Binding a loop isoleucine of methionyl-tRNA formyltransferase with a nanobody

An isoleucine in a surface loop is the most distinctive residue of this site, offering a branched, nonpolar side chain for a binder to surround. The target is methionyl-tRNA formyltransferase from Alphaproteobacteria, possibly just one domain of it, and the binder is a nanobody. All structures and binding outcomes here are computed, and none is measured.

Target sequence: MTGKYWLTALIPAPGAWCEADLGQGPVRLKVLFSELTDHATIAVPGAAIDDRLSIACGDGRVVRLLRLQKPGGKPLSAQDFLAGTPLPEGTQLS

Starting nanobody: QVQLQESGGGLVQPGGSLRLSCAASGSSISLYSVGWYRQAPGKQRELVAAIFSSGAPNYADSVKGRFTISRDNAKNTVYLQMNSLKPEDTAVYYCTALDTTTGVQYWGQGTQVTVSS

Structure prediction before any mutation:
């Protein structure tokens, strides 16, 4: 499993895993639902562009993560995930 | 509508430093997400560094620890400090600004950086 899809502007396949660098070691998370937005950004692919799980992809497109799961946890909405695991603007996903 | 003018490029030896400037006119740079792209001959343009409107920076892996992007809103200018330069950093460097509300992206004309012994 790789989290490198951010480099190619592809929406992550449902159930793909990635890692977030939160400064205290990587946090693994499974992306269950996401959507490509009509927003544009200038950011390195994989960077969170806000604190609401909007992630930069290649070619300046933005994917919003809508439903996520940590290892051993239950599926959570983006809002519920962030309440327990804040993911600030600038966090790198890989 | 914003206009962007890069400066600070030049010829430098490996290990050297340069500071690029991106001066904005016609609008406040604080209204935009700003980044630096580079393009070497025969290669695709790549994002090197960007600074969010919040002030948070992000960097390509190839330049982390060597390059620093910063913004001075009072001078309406974004900078790219480039240290420990390598021959593979040779490229034309472009400043770009994105109006995230309209999706319109603006580009400077570019400044050449050449790293050669």
């Amino acid at each position: 499993m790789t989290g490198k899809y951010w480099l190619t502007a592809l929406i992550p396949a449902p159930g793909a895993w990635c890692e977030a660098d939160l400064g205290q070691g990587p946090v693994r998370l499974k992306v269950l639902f996401s959507e490509l937005t009509d927003h544009a950004t200038i950011a390195v692919p994989g960077a969170a562009i806000d604190d609401r799980l909007s992630i930069a992809c290649g070619d300046g497109r933005v994917v919003r993560l809508l439903r996520l799961q940590k290892p051993g946890g239950k599926p959570l909405s983006a809002q519920d995930f962030l309440a327990g695991t804040p993911l600030p603007e600038g966090t790198q996903l890989s | 509508q914003v206009q962007l003018q890069e400066s600070g490029g030049g010829l430098v030896q490996p290990g050297g430093s340069l500071r690029l400037s991106c001066a904005a006119s016609g609008s406040s740079i604080s209204l935009y997400s700003v980044g630096w792209y580079r393009q070497a001959p025969g290669k695709q343009r790549e994002l090197v560094a960007a600074i969010f409107s919040s002030g948070a920076p992000n960097y390509a892996d190839s330049v982390k620890g060597r390059f620093t992007i910063s913004r001075d809103n009072a001078k309406n200018t974004v900078y790219l400090q480039m240290n420990s330069l390598k021959p593979e950093d040779t490229a034309v460097y472009y400043c770009t600004a994105l109006d995230t509300t309209t999706g319109v992206q603006y580009w400077g004309q570019g400044t050449q950086v050449t790293v050669s012994s």

Numbering runs sequentially along each chain, without an antibody scheme. The isoleucine is target Ile42, touched by the binder's Leu47 (framework), Ala50 (CDR2), and Thr96, Leu98 and Gln105 (CDR3). In CDR2, Ser54 hydrogen-bonds to target Glu89, and Asn58 to the backbone of target Val44. Each step mutates the baseline, the best binder so far, and is compared with it.

We begin with T96S in CDR3, where threonine packs against target Ile42. What T96S produces is tighter predicted binding, and it becomes the baseline. Ser96 only grazes Ile42, while the binder's framework Tyr37 now rests against it. Removing a methyl group may let the isoleucine settle nearer the aromatic ring.

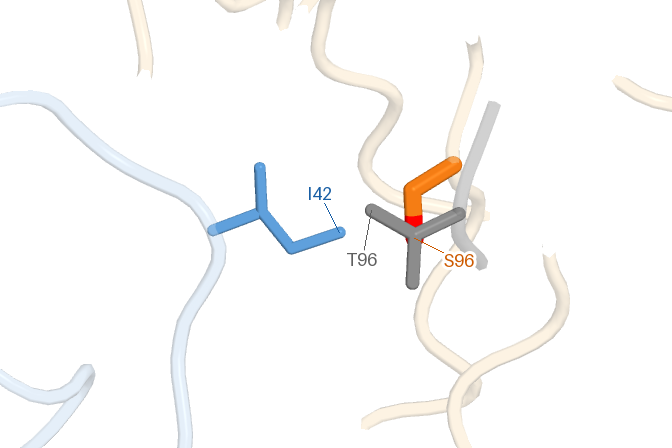
T96S beside Ile42, with the old side chain gray, the new one orange and target residues blue. Here and below, any dashes link polar atoms that lie close in one sampled model; a bond that most other predictions lack is treated as absent in the text.

The next step pairs P57Q in CDR2 with L98M in CDR3. Pro57 has no lasting target contact, whereas Leu98 lies against target Ala40, Thr41 and Ile42. With both mutations, the binder is expected to bind far less tightly, so the baseline stands. No reliable binding arrangement emerges. Losing proline may loosen CDR2, or flexible methionine may fit less well than branched leucine; the pair cannot tell us which.

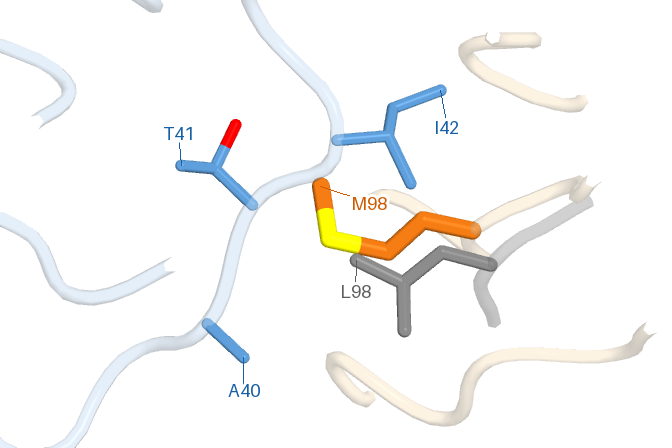
L98M with target Ala40, Thr41 and Ile42.

S96G removes the serine side chain that grazes target Ile42. Our calculations indicate that S96G strongly disfavors complex formation, and Ser96 stays. The variant cannot be placed on the target with confidence. Although trimming threonine helps, glycine may leave a cavity or make the base of CDR3 too mobile.

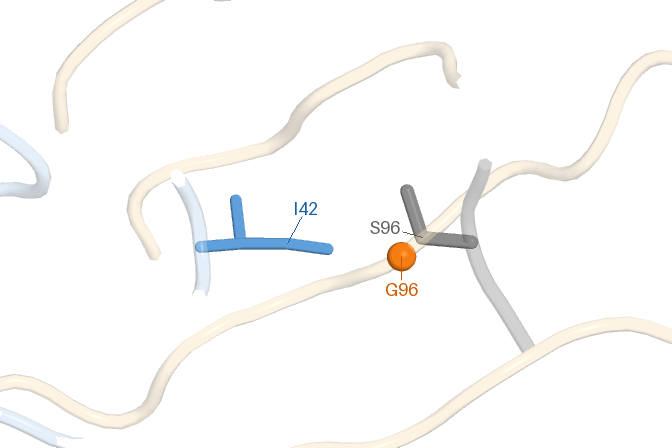
S96G near target Ile42.

Now take F52Y with T100I. Phe52 in CDR2 packs against target Ala43, Ile49 and Glu89, and Thr100 in CDR3 brushes Ala40. For this variant, predicted affinity falls steeply, and neither mutation is kept. Its position on the target is uncertain. Tyrosine's hydroxyl may be poorly accommodated in a largely nonpolar spot, but the isoleucine could also be responsible.

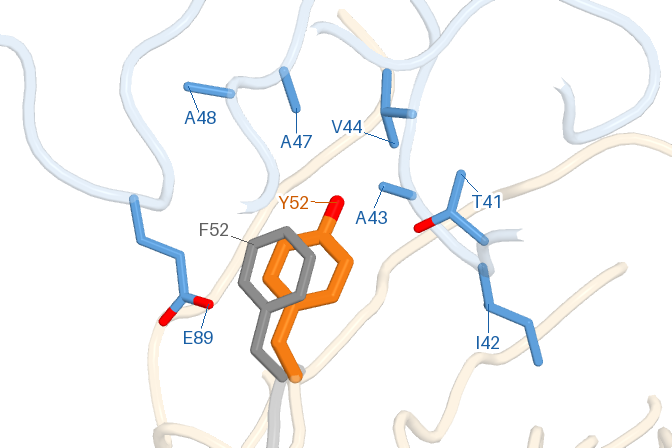
F52Y, laid onto the earlier design's pose, with target Thr41, Ile42, Ala43, Val44, Ala47, Ala48 and Glu89.

A56S adds a hydroxyl to a CDR2 alanine that rests on target Glu89. What A56S produces is much weaker predicted binding, and it is dropped. The model finds no dependable complex. Serine can in principle hydrogen-bond to glutamate, but proximity does not guarantee the geometry, and the contacts leave this loss unexplained.

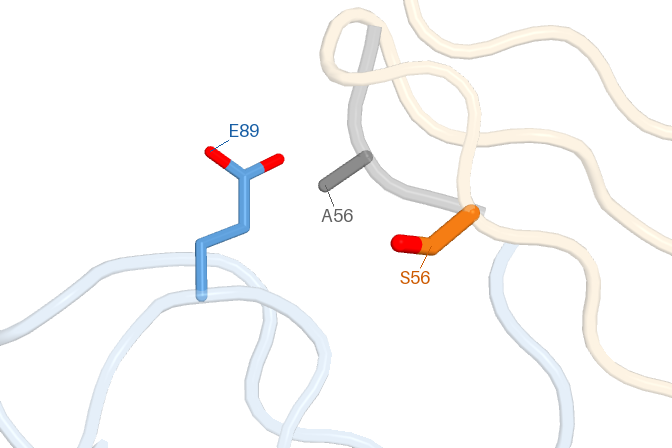
A56S beside target Glu89.

Q105R changes a CDR3 glutamine that leans on target Ile42. With Q105R, the binder is expected to bind far less tightly, so Gln105 remains. No clear binding mode survives. Arginine is longer and charged, and plausibly suits the edge of a nonpolar contact less well than a neutral amide.

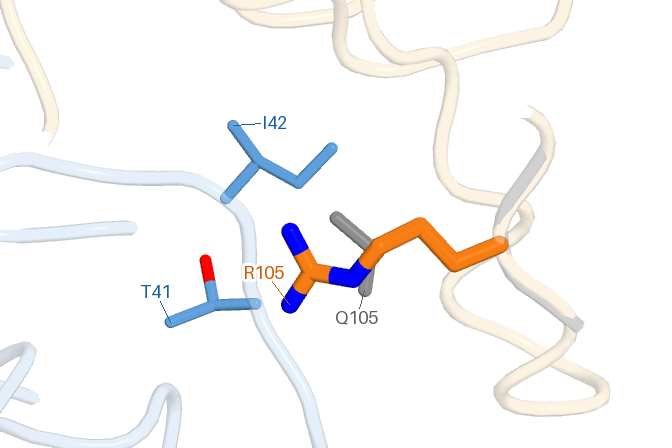
Q105R, laid onto the earlier design's pose, with target Thr41 and Ile42.

G35D gives a side chain to a CDR1 glycine that lies just within reach of target Ile42. Our calculations indicate that G35D strongly disfavors complex formation, and it is discarded. The variant docks in no convincing way. Aspartate probably takes up space the isoleucine needs, and burying a carboxylate there would cost it its surrounding water.

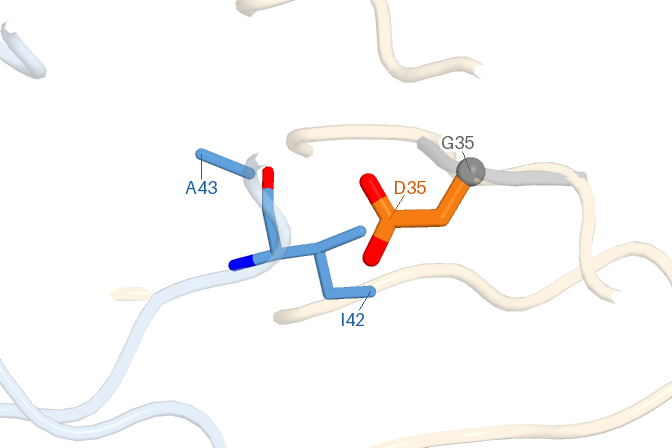
G35D, laid onto the earlier design's pose, with target Ile42 and Ala43.

The following step combines A56T with T101G. Ala56 rests on target Glu89, while Thr101 in CDR3 makes no consistent contact. For this variant, predicted affinity rises, and both mutations enter the baseline. Thr56 lightly touches target Glu89 and Gly90, and Gly101 stays clear of the target. Threonine's branching might steady CDR2 in a way serine cannot, or glycine might ease a CDR3 turn. Neither can be credited alone.

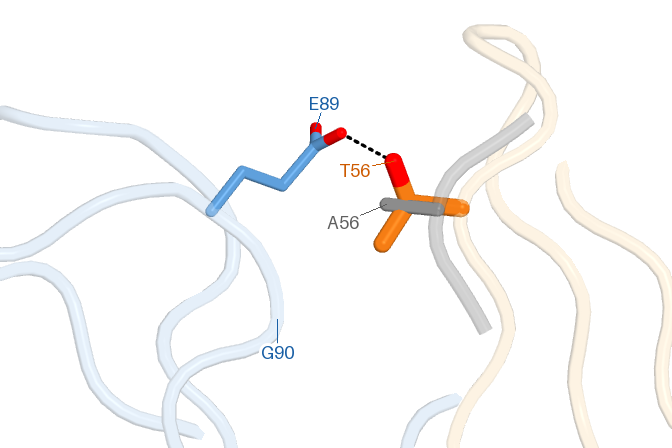
A56T with target Glu89 and Gly90.

A50M lengthens a CDR2 alanine that sits directly against target Ile42. What A50M produces is far weaker predicted binding, so Ala50 is retained. The model cannot settle on a complex. Methionine is suitably nonpolar, but it probably fills the hollow that receives the isoleucine.

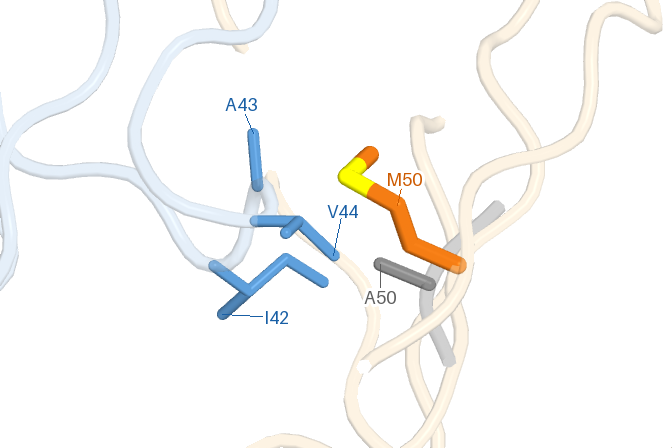
A50M with target Ile42, Ala43 and Val44.

Next come Y59G and L98S together. Tyr59 in CDR2 skims target Val44, and Leu98 covers Ala40, Thr41 and Ile42. With this pair, the binder is expected to bind much less tightly, and the baseline is unchanged. No trustworthy placement is found. Serine offers little of leucine's nonpolar surface, while glycine may destabilize the strand beside Asn58. Both variants that replace Leu98 fare badly, but each carries a second mutation.

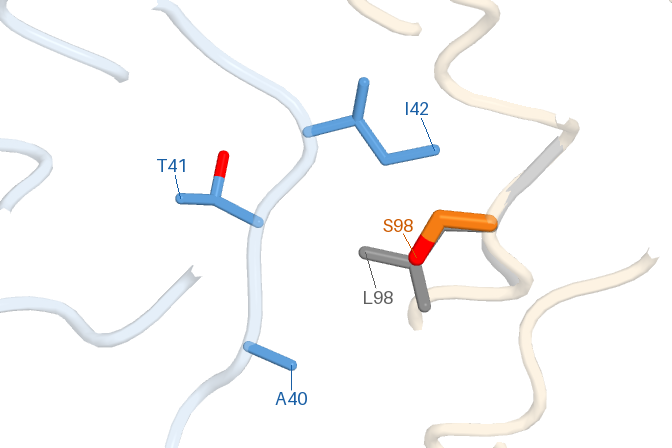
L98S, laid onto the earlier design's pose, with target Ala40, Thr41 and Ile42.

L31N replaces a CDR1 leucine that has no regular contact with the target. Our calculations indicate that L31N favors complex formation, and it is carried forward. Asn31 also stays off the target, so contacts do not account for the gain. A polar residue may simply suit this part of the loop better.

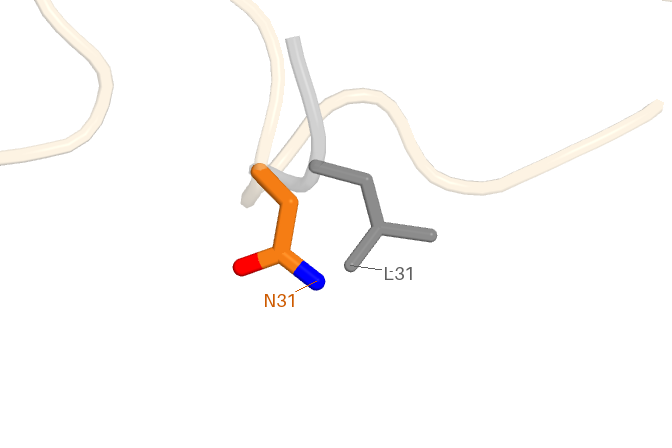
L31N, with no target residue close enough to be drawn.

F52G removes the ring that lies against target Ala43, Ile49 and Glu89. For the F52G variant, predicted affinity falls sharply, and Phe52 stays. The complex is no longer well defined. Since this mutation stands alone, it is direct evidence that the position matters, probably because the flat, nonpolar ring bridges separate stretches of the target.

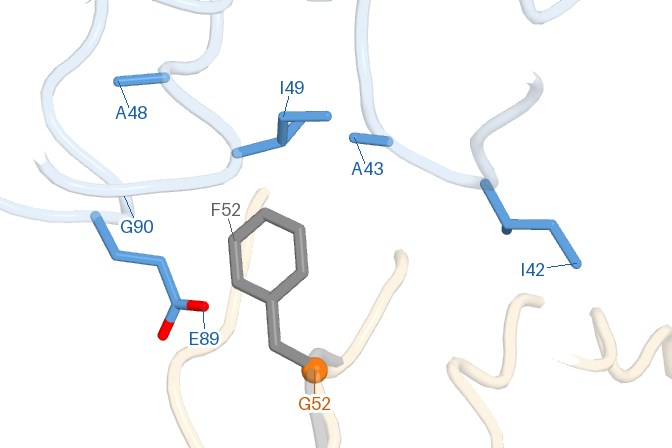
F52G, laid onto the earlier design's pose, with target Ile42, Ala43, Ala48, Ile49, Glu89 and Gly90.

S33F puts an aromatic ring in place of a CDR1 serine that just reaches target Ile42. What S33F produces is much weaker predicted binding, and it is set aside. No credible docking remains. The ring probably crowds the isoleucine or the binder residues around it.

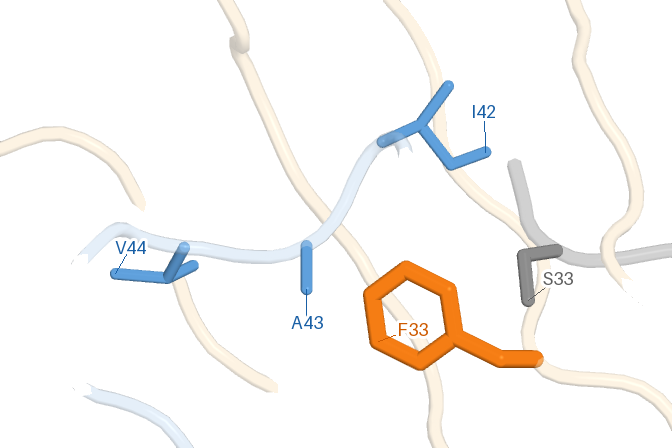
S33F with target Ile42, Ala43 and Val44.

V104T alters a CDR3 valine without persistent target contact. With V104T, the binder is expected to bind about as tightly, and the baseline keeps valine. Thr104 likewise remains out of contact. The two side chains have nearly the same shape, and the added polarity seems to matter little here.

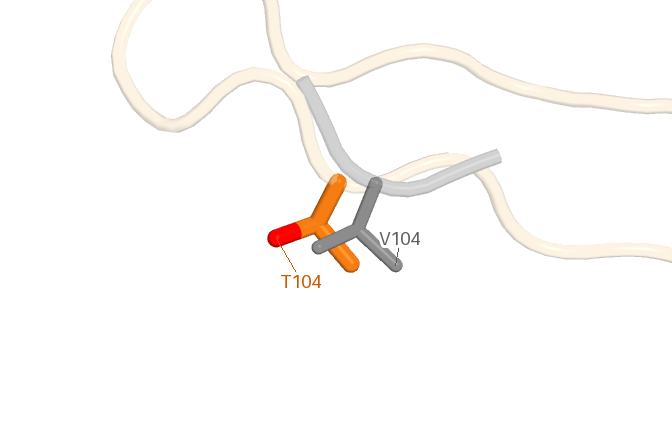
V104T, with no target residue close enough to be drawn.

S33D returns to the serine on the fringe of target Ile42. Our calculations indicate that S33D is roughly neutral toward complex formation, so Ser33 is kept. Asp33 makes the same glancing contact. Taken with S33F, this suggests that size matters more than charge here. Unlike position 35, position 33 may leave a carboxylate open to water.

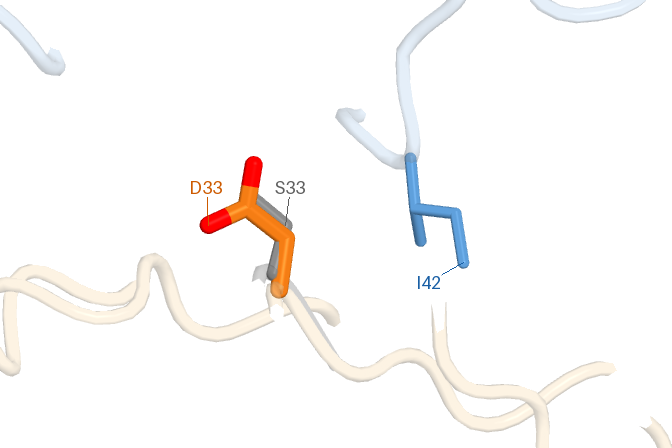
S33D near target Ile42.

A97I enlarges a CDR3 alanine in marginal contact with target Ile42. For the A97I variant, predicted affinity falls a long way, and Ala97 stays. Ile97 still only brushes the target isoleucine, and binder Gln105 loses its packing against it. The extra bulk seems to disturb CDR3 without adding useful contact.

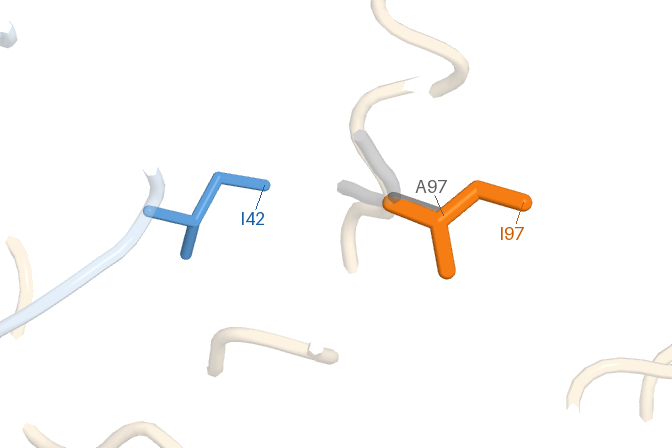
A97I near target Ile42.

The best design carries L31N, A56T, T96S and T101G. It is predicted to bind far better than the starting nanobody, although confidence in its interface is only moderate. It retains the hydrogen bonds of Ser54 and Asn58, adds Tyr37 against target Ile42, and brings Asn58 against target Ala47.

Final nanobody: QVQLQESGGGLVQPGGSLRLSCAASGSSISNYSVGWYRQAPGKQRELVAAIFSSGTPNYADSVKGRFTISRDNAKNTVYLQMNSLKPEDTAVYYCSALDTGTGVQYWGQGTQVTVSS

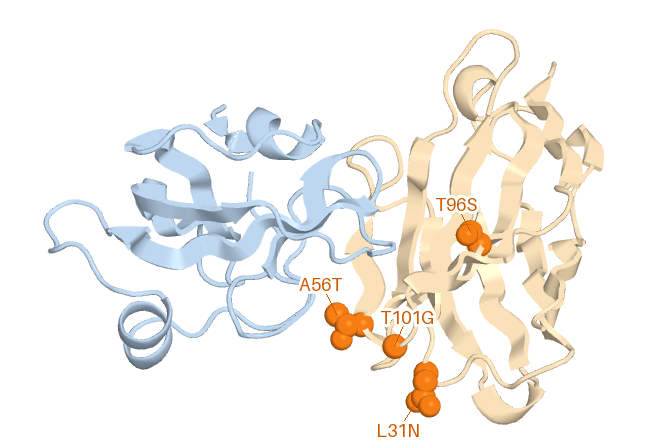
The whole final complex, with the target pale blue, the binder pale orange and side chains that differ from the start as orange spheres.

What the predictions favor is a fitted, largely nonpolar pocket for target Ile42, lined by the binder's Tyr37, Leu47, Ala50, Leu98 and neutral Gln105. Room matters too: glycine at 35, alanine at 50 and 97, a small residue at 33, and serine in preference to threonine or glycine at 96. Beside the pocket, the favored design uses Phe52 to cover target Ala43 and Ile49, with polar Ser54 and Asn58 hydrogen-bonding to Glu89 and the Val44 backbone. The roles of Tyr37, Leu47, Ser54 and Asn58 rest on modelled contacts alone. Farther out, asparagine is favored at 31, and Thr56 with Gly101 as a pair. The predictions argue against added bulk around Ile42, aspartate at 35, arginine at 105, serine at 56, loss of the ring at 52 and, less certainly, replacement of Leu98.